Our starting design is an antibody Fv set against a GrlR family regulatory protein from Achromobacter.

Here is the target: MIDGLWHIRYVIAGTEFGGVIVVKDGRALGGDGGFIFTGTMQESEKNVVGELQVRQVMKSVAPAIRGLTDYKLKLAGNLSGNSIDIVGEIPSAPGVSLRIHATRHAE

And here is the starting design: VH: EVQLVQSGAEVKKPGSSVKVSCKASGGTFKYYGISWVRQAPGQGLEWMGVIFLINGKTNYAQKFQGRVTITADESTSTAYMELSSLRSEDTAVYYCARQEIGQYYEDYWGQGTLVTVSS VL: NFMLTQPHSVSESPGKTVTISCTRSSGNIRILGVQWYQQRPGSAPTTVIYEGKYRASGVPDRFSGSIDSSSNSASLTISGLKTEDEADYYCQSDEFLSNILVFGGGTKLTVL

Backbone model:
């Protein structure tokens, strides 16, 4: 069961970023200070899979990866209690991956 | 092609410091981390720390926190590792290696620099 | 705060298959991934396998990696062993989000 309000932490080049995402009935909606995340997240037997479209909505907030302002993020994760460890891949930037830690804060 | 070329071997006395350089060529320097890994004679690889060139951030292995300082000069595409308060057990080959942003592994390695700590 | 445990040595004859294990003491090895490095005597390490299963450029397809989630371990498998495969092999993983890397103790492969 992964429905809920999740705080996310992720690190790129030693810099930590934060955001939120709401999961409800397989839909995932969220963002950070400059980007919106929309897509799907589902869980089966502790395995989490998903796809997010990541889109810049504040031009003053630079993308973490230069030139990537609207991209798909493919997610694979493992649910453990109220935490999910997630690896994200960016199909439009092969060889680039992200590590994301999610913590549930509400149902 | 990416190449990492390190400074030459050094002989140091206990209590002193050593600074090893690592010059990168090929590829775009600022989009990579440069990490340092050492190997004592007959022993395994030991990760020491990393610097990310795009923002100058560093992360160090707990064992080396307080003794290691990793720096970089983007204009010369060169990273540096300084280890202070040297002891005989710091005798090792010191490697630099490249870590791509978003990756958690080393994909190119320097040739190694032997540092010998002796009286 | 974890360890990667490898056998100290393995040996096998040319043409045969060898498997080198790497067990992670804590954290989910499937999500966190494992890299494999080869080091020949007197040389710097080179990357062989990354993210558990992908071969680095120029690595022959007789090298393969796998993950066993039930034992929280990774394996490097080398089929069709050649004498040139004689080397030390290190697994490596990381603390999630910290960019702090941890190496296993290394495995000496002898090809007899």
């Amino acid at each position: 069961m992964i429905d809920g309000l999740w705080h996310i932490r992720y690190v790129i080049a030693g810099t930590e970023f934060g955001g939120v995402i709401v999961v409800k009935d397989g839909r995932a909606l969220g963002g950070d200070g400059g980007f919106i995340f929309t897509g799907t997240m589902q869980e089966s037997e502790k395995n989490v899979v998903g796809e997010l479209q990541v889109r810049q909505v504040m031009k003053s907030v630079a993308p973490a990866i230069r030139g990537l302002t609207d991209y798909k993020l493919k997610l694979a994760g493992n649910l453990s209690g109220n935490s999910i460890d997630i690896v994200g891949e960016i199909p439009s930037a092969p060889g680039v991956s992200l590590r994301i830690h999610a913590t549930r804060h509400a149902e | 092609e990416v190449q990492l070329v390190q400074s030459g071997a050094e002989v140091k006395k206990p209590g002193s410091s050593v600074k090893v350089s690592c010059k990168a060529s090929g590829g775009t320097f600022k989009y990579y981390g440069i990490s340092w890994v050492r190997q004592a004679p007959g022993q395994g690889l030991e990760w020491m720390g990393v610097i990310f060139l795009i923002n100058g951030k560093t992360n160090y292995a707990q064992k080396f926190q307080g003794r290691v300082t990793i720096t970089a000069d983007e204009s010369t595409s060169t990273a540096y590792m300084e280890l202070s308060s040297l002891r005989s057990e710091d005798t090792a080959v010191y490697y630099c290696a490249r870590q791509e942003i978003g990756q958690y592994y080393e994909d190119y390695w320097g040739q190694g620099t032997l540092v010998t700590v002796s009286s | 705060n974890f360890m990667l445990t490898q056998p100290h040595s393995v040996s096998e004859s040319p043409g045969k298959t060898v498997t080198i294990s790497c067990t992670r003491s804590s954290g989910n090895i499937r999500i966190l991934g494992v890299q494999w490095y080869q080091q020949r005597p007197g040389s710097a390490p080179t990357t062989v396998i990354y993210e558990g299963k992908y071969r680095a450029s120029g690595v022959p397809d007789r090298f393969s990696g796998s993950i066993d989630s039930s034992s929280n371990s990774a394996s490097l498998t080398i089929s069709g062993l050649k004498t040139e495969d004689e080397a030390d092999y290190y697994c490596q993983s990381d603390e999630f989000l910290s960019n702090i890397l941890v190496f296993g103790g290394g495995t000496k492969l002898t090809v007899l």

Every structure and binding outcome we discuss is computed, not measured. Antibody residues are marked HC or LC, for heavy or light chain, and numbered sequentially along each chain. Unmarked residues belong to the target.

The light chain sits mainly on the target's strands. LC F96 lies across D85, I86, R99, I100 and H101, with LC L97 beside it. The target's R99 is well surrounded, forming a salt bridge with LC D94, hydrogen bonding to the backbone of LC L32 and resting against HC Y104. Over on the target's loops, HC F52 covers A13 and G14, while HC Y31 meets R66.

We compare each variant with the template, meaning the best design so far.

## Variant 1: HC position 104

With Y to E at HC position 104, predicted binding comes out weaker than for the template. The tyrosine lies against R99, so an acid might seem a natural partner. But the glutamate variant cannot be placed reliably, and we can only infer that charge does not replace the ring's broad surface.

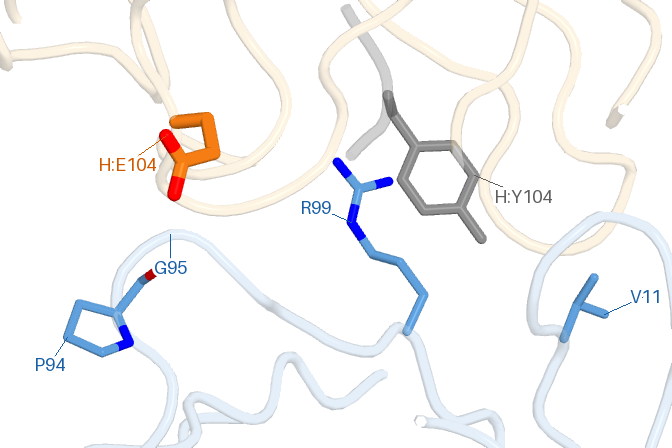
Y to E at HC position 104 is overlaid on the template's pose, with the old side chain gray, the new one orange, and target V11, G95 and R99 blue. Each close-up shows one of several predicted models, with close polar atoms joined by dashes; some don't hold up in repeat predictions, and the text doesn't count them.

## Variant 2: HC position 54

The modelled interaction between the target and the variant with I to M at HC position 54 is essentially unaffected. Isoleucine only grazes A13, whereas methionine settles against it. Elsewhere, HC E100 gains a salt bridge to R66, but HC G102 loses its hydrogen bond to S97 and LC L97 leaves H101. These changes may cancel, and we keep the template.

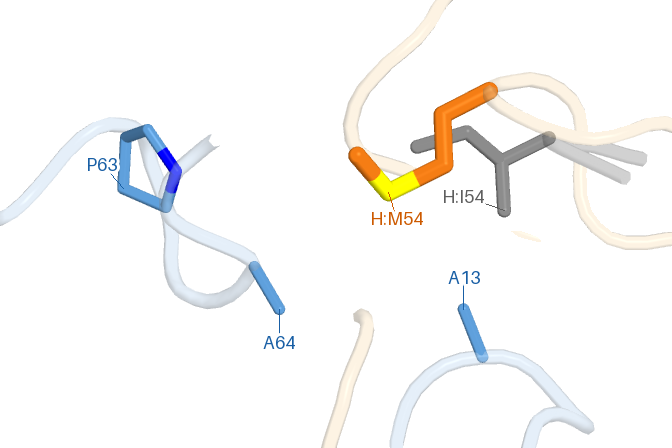
I to M at HC position 54 appears with target A13, P63 and A64.

## Variant 3: HC position 104

Next we assess Y to Q at HC position 104; this variant is predicted to bind less strongly than the template. There is no dependable structure to inspect. Still, a neutral replacement falls short just as the acid does, which points toward the loss of the ring against R99.

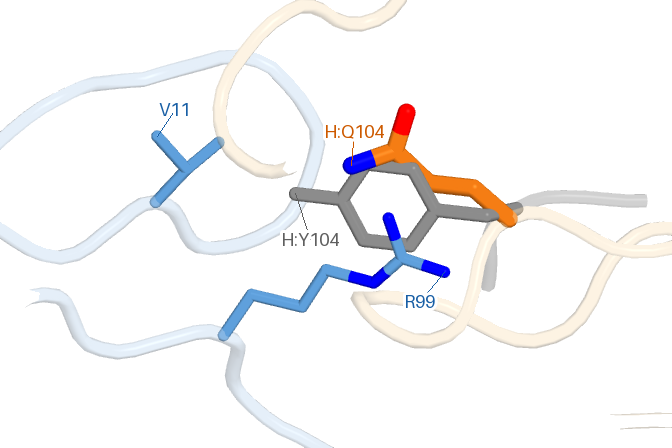
Y to Q at HC position 104 appears with target V11 and R99.

## Variant 4: LC position 96

With F to N at LC position 96, computed binding comes out far weaker than for the template. Phenylalanine spans the strands carrying I86 and I100. Where asparagine would sit is uncertain, but so small and polar a side chain probably cannot cover that patch.

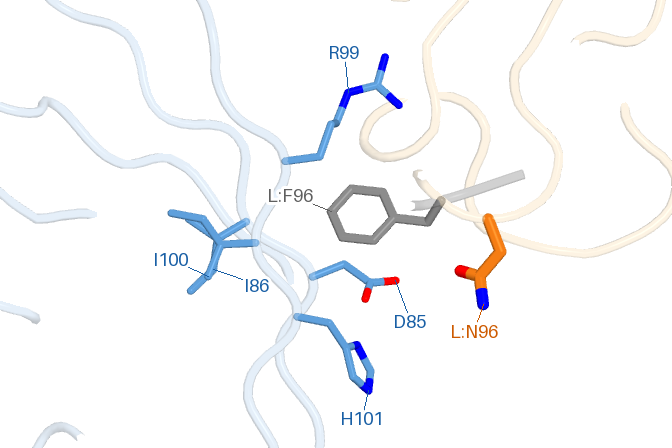
F to N at LC position 96 is overlaid on the template's pose, beside target D85, I86 and R99 to H101.

## Variant 5: LC position 96

The predicted interaction between the target and the variant with F to E at LC position 96 suffers badly. No trustworthy arrangement emerges. The swap removes the same ring and could also put a negative charge near the target's acidic D85.

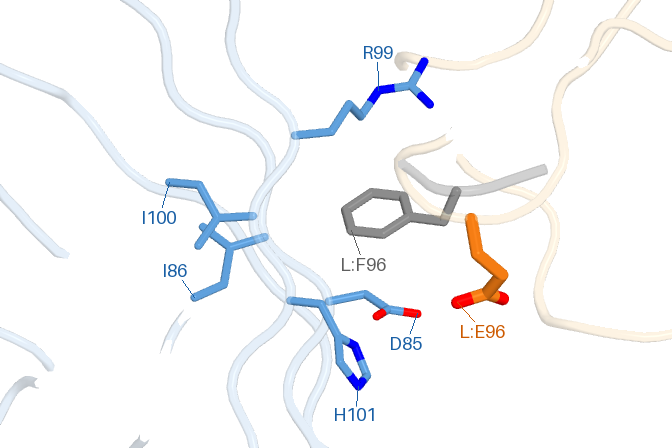
F to E at LC position 96 is overlaid on the template's pose, beside target D85, I86 and R99 to H101.

## Variant 6: LC position 96

Now we assess F to R at LC position 96; the variant is expected to bind less strongly than the template. Its placement is again unresolved, though the penalty is smaller than with asparagine or glutamate. Perhaps arginine's long chain replaces some of the ring's packing, or its charge suits D85.

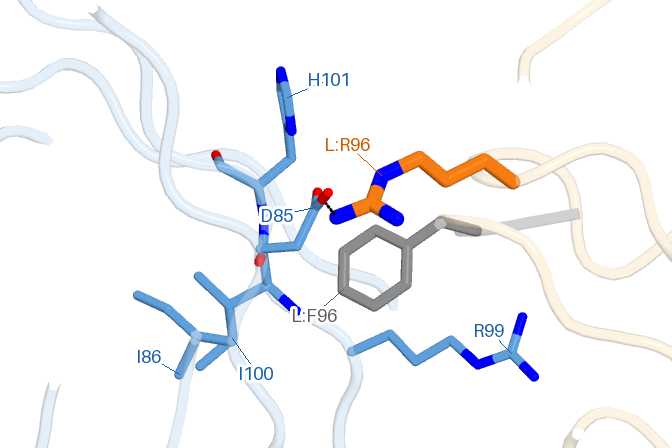
F to R at LC position 96 appears with target D85, I86 and R99 to H101.

## Variant 7: LC position 32

With L to E at LC position 32, modelled binding comes out much weaker than for the template. Leucine bonds to R99 through its backbone, which glutamate could in principle do too. Lacking a reliable structure, we can only suspect that the new charge sits poorly near D85.

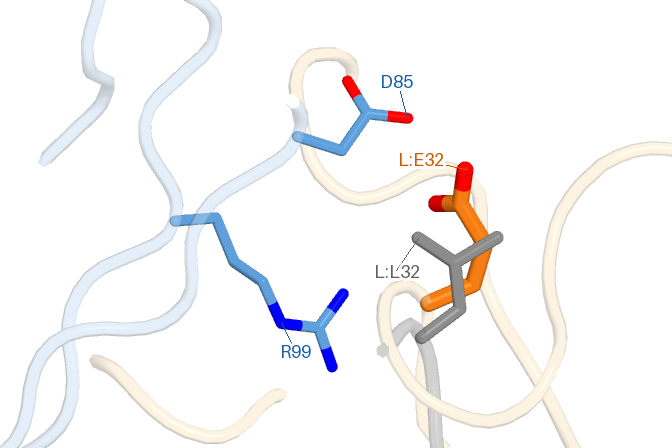
L to E at LC position 32 is overlaid on the template's pose, beside target D85 and R99.

## Variant 8: HC position 52

When we swap F to K at HC position 52, the computed interaction with the target suffers greatly. Phenylalanine rests on A13 and G14, residues small enough to let a flat ring approach the backbone. The lysine variant has no clear binding geometry, and a flexible, charged chain is plausibly a poor match for that surface.

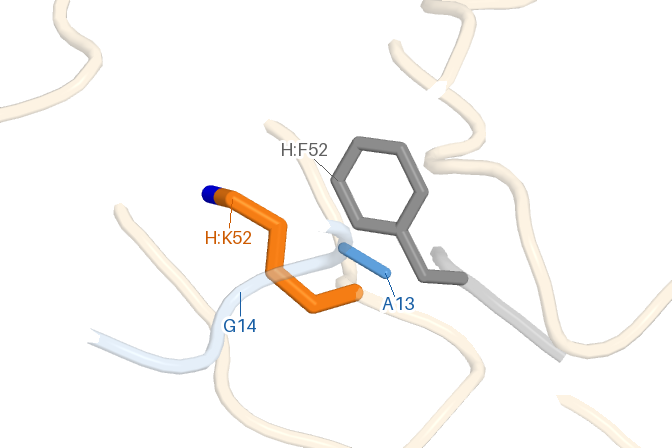
F to K at HC position 52 appears with target A13 and G14.

## Variant 9: HC position 31

Here we assess Y to D at HC position 31; the variant is predicted to bind far more strongly, and it becomes the template. Tyrosine leans on R66 and hydrogen bonds to it, yet aspartate holds no consistent contact in this model. HC E100 gains a salt bridge to R66, while HC G102 loses a hydrogen bond to S97 and LC L97 leaves V11 and H101.

Much the same rearrangement occurs in variant 2 without benefit, so these contacts do not explain the gain. One possibility is that extra negative charge near R66 is favorable.

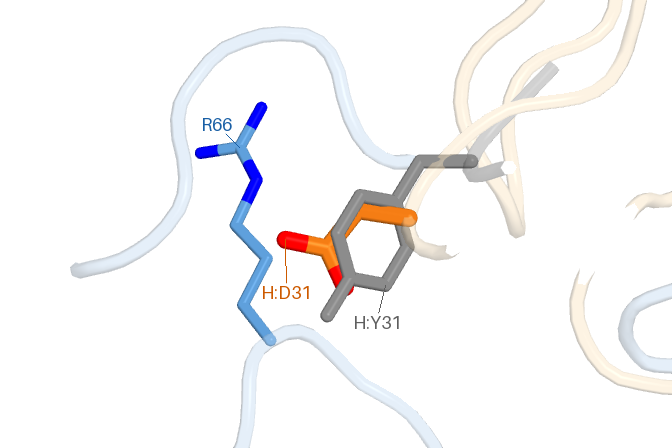
Y to D at HC position 31 appears with target R66.

## Variant 10: LC position 97

With L to F at LC position 97, predicted binding comes out weaker than for the new template. Leucine rests against R99, whereas phenylalanine gives that up and reaches R9, Y10, V11 and H101. Notice that touching more of the target need not help. The contact with R99 may matter more, or the ring may fit awkwardly.

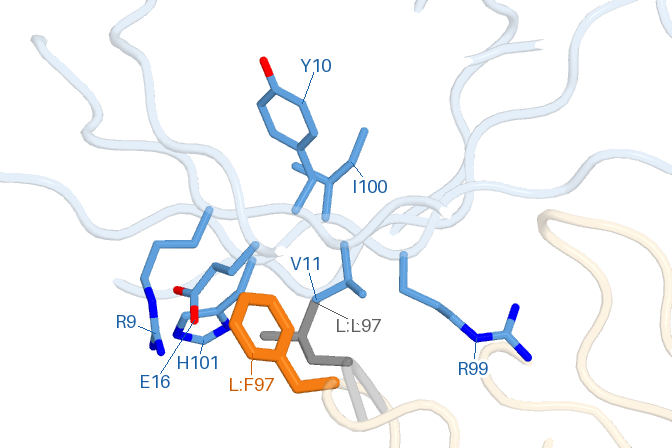
L to F at LC position 97 appears with target R9, Y10, V11, R99 and H101.

## Variant 11: LC position 32

The modelled interaction between the target and the variant with L to S at LC position 32 benefits, and we carry the swap forward. The backbone hydrogen bond to R99 survives. Elsewhere, LC E51 comes against G95 and LC F96 loses touch with H101. The cause is not obvious, but serine may fit by avoiding both leucine's bulk and glutamate's charge.

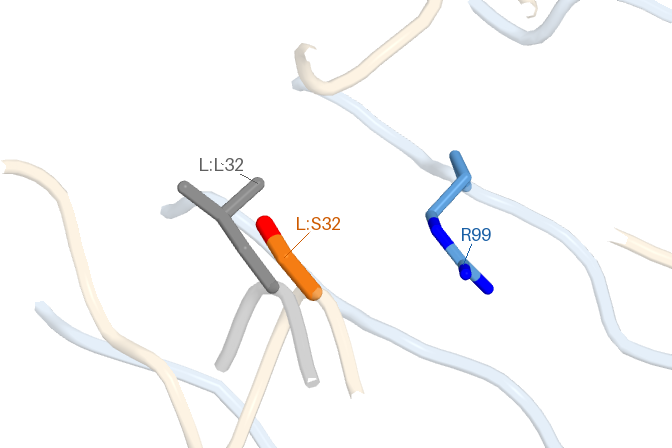
L to S at LC position 32 appears with target R99.

## Variant 12: HC position 104

We next assess Y to D at HC position 104; the variant is computed to bind far less strongly than the template. Tyrosine's contact with R99 disappears, and aspartate finds no lasting partner. Although LC E51 gains a hydrogen bond to S97, HC G102 loses the backbone pairing it has with S97 in the current template. HC E100 also stops packing against R66, and LC F96 against I86. The ring may therefore help seat the wider interface.

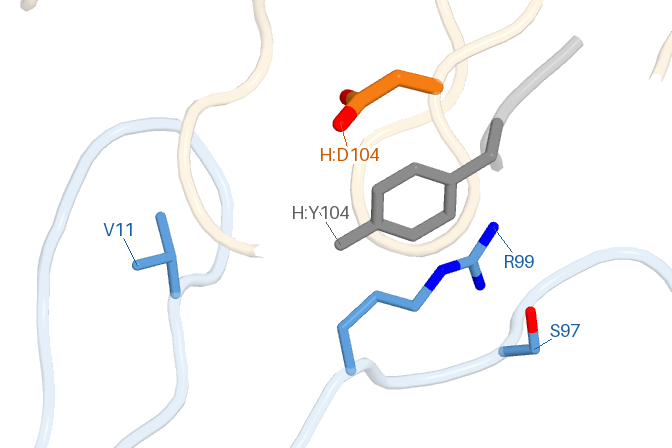
Y to D at HC position 104 appears with target V11, S97 and R99.

## Variant 13: LC position 99

With N to E at LC position 99, predicted binding comes out stronger, giving us a new template. Asparagine only brushes G14. Glutamate lies along V11 and I12 and hydrogen bonds to the backbone of A13 and G14. Its extra length probably brings the carboxylate within reach of the loop's backbone NH groups, which can partner an acid without any positive side chain.

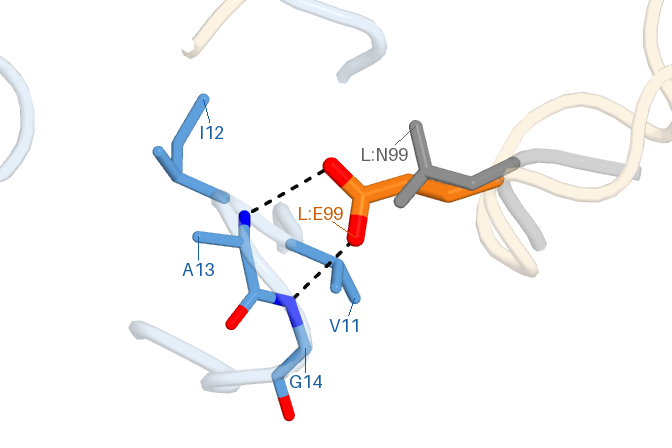
N to E at LC position 99 appears with target V11, I12, A13 and G14.

## Variant 14: HC position 104

When we swap Y to F at HC position 104, the computed interaction with the target is about unchanged, and the template keeps its tyrosine. Phenylalanine lies against R99 just as tyrosine does. Set beside glutamate, glutamine and aspartate, this suggests that the ring matters and the hydroxyl is dispensable, as we would expect of an aromatic face meeting an arginine.

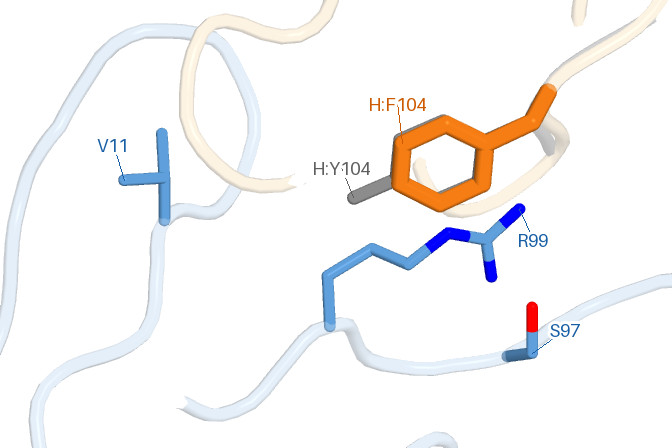
Y to F at HC position 104 appears with target V11, S97 and R99.

## Variant 15: LC position 50

Now we assess Y to H at LC position 50, in the framework; the variant is predicted to bind about as strongly as the template, which we keep. Tyrosine presses against G95, while the smaller histidine hardly reaches it. That contact seems to contribute little.

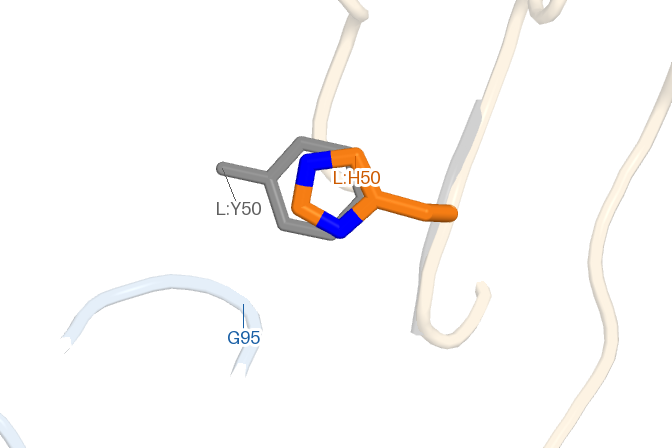
Y to H at LC position 50 appears with target G95.

## Variant 16: HC position 52

With F to V at HC position 52, modelled binding comes out far weaker than for the template. The variant cannot be positioned with confidence, but valine is probably too short to cover A13 and G14 as the ring does. Taken with lysine, this suggests that the site needs a broad, flat side chain, and that being hydrophobic is not enough.

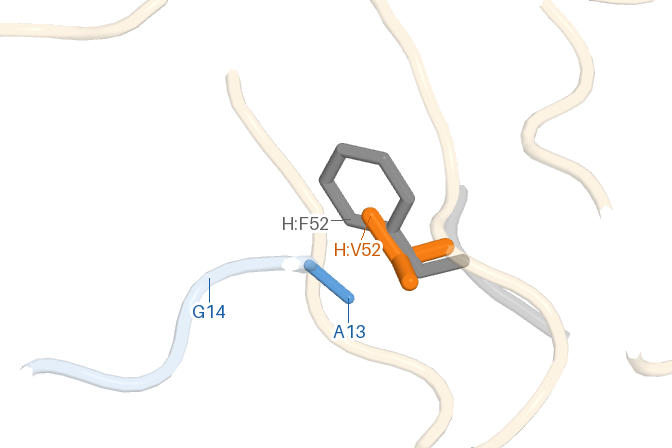
F to V at HC position 52 is overlaid on the template's pose, beside target A13 and G14.

## The design and its lessons

The best design overall is variant 13: VH: EVQLVQSGAEVKKPGSSVKVSCKASGGTFKDYGISWVRQAPGQGLEWMGVIFLINGKTNYAQKFQGRVTITADESTSTAYMELSSLRSEDTAVYYCARQEIGQYYEDYWGQGTLVTVSS VL: NFMLTQPHSVSESPGKTVTISCTRSSGNIRISGVQWYQQRPGSAPTTVIYEGKYRASGVPDRFSGSIDSSSNSASLTISGLKTEDEADYYCQSDEFLSEILVFGGGTKLTVL

It carries Y to D at HC position 31, L to S at LC position 32 and N to E at LC position 99. Its predicted binding is far stronger than at the start, and its interface is modelled with confidence. In this structure HC D31 does form a salt bridge with R66, which supports our earlier guess about charge.

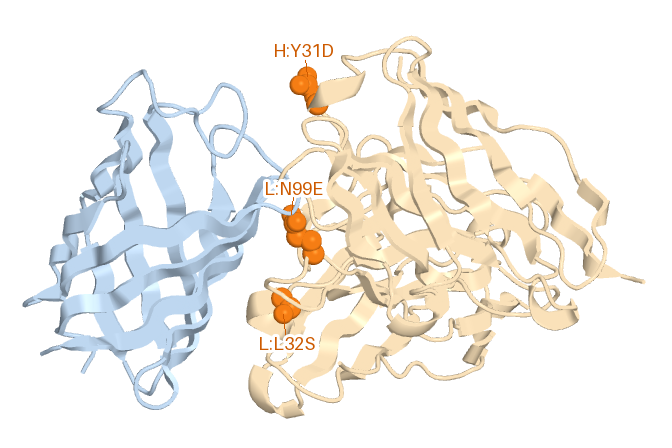
The final complex shows the target in pale blue and the binder in pale orange, with the swapped side chains as orange spheres.

So what does this target want? The predictions favor aromatic rings at the heart of the interface: LC F96 across the strands, HC F52 over A13 and G14, and tyrosine or phenylalanine at HC position 104 against R99. Around that arginine, where LC D94 keeps its salt bridge, they favor leucine at LC position 97 and a small serine at LC position 32. Acids suit HC position 31, near R66, and LC position 99, facing the loop backbone. HC position 54 and LC position 50 tolerate the swaps tried.

The predictions argue against trading those central rings for small, polar or charged side chains, enlarging LC position 97 to phenylalanine, or putting glutamate at LC position 32. And a nearby arginine is not reason enough to add an acid, since every acid swapped in at a position touching R99 weakens predicted binding.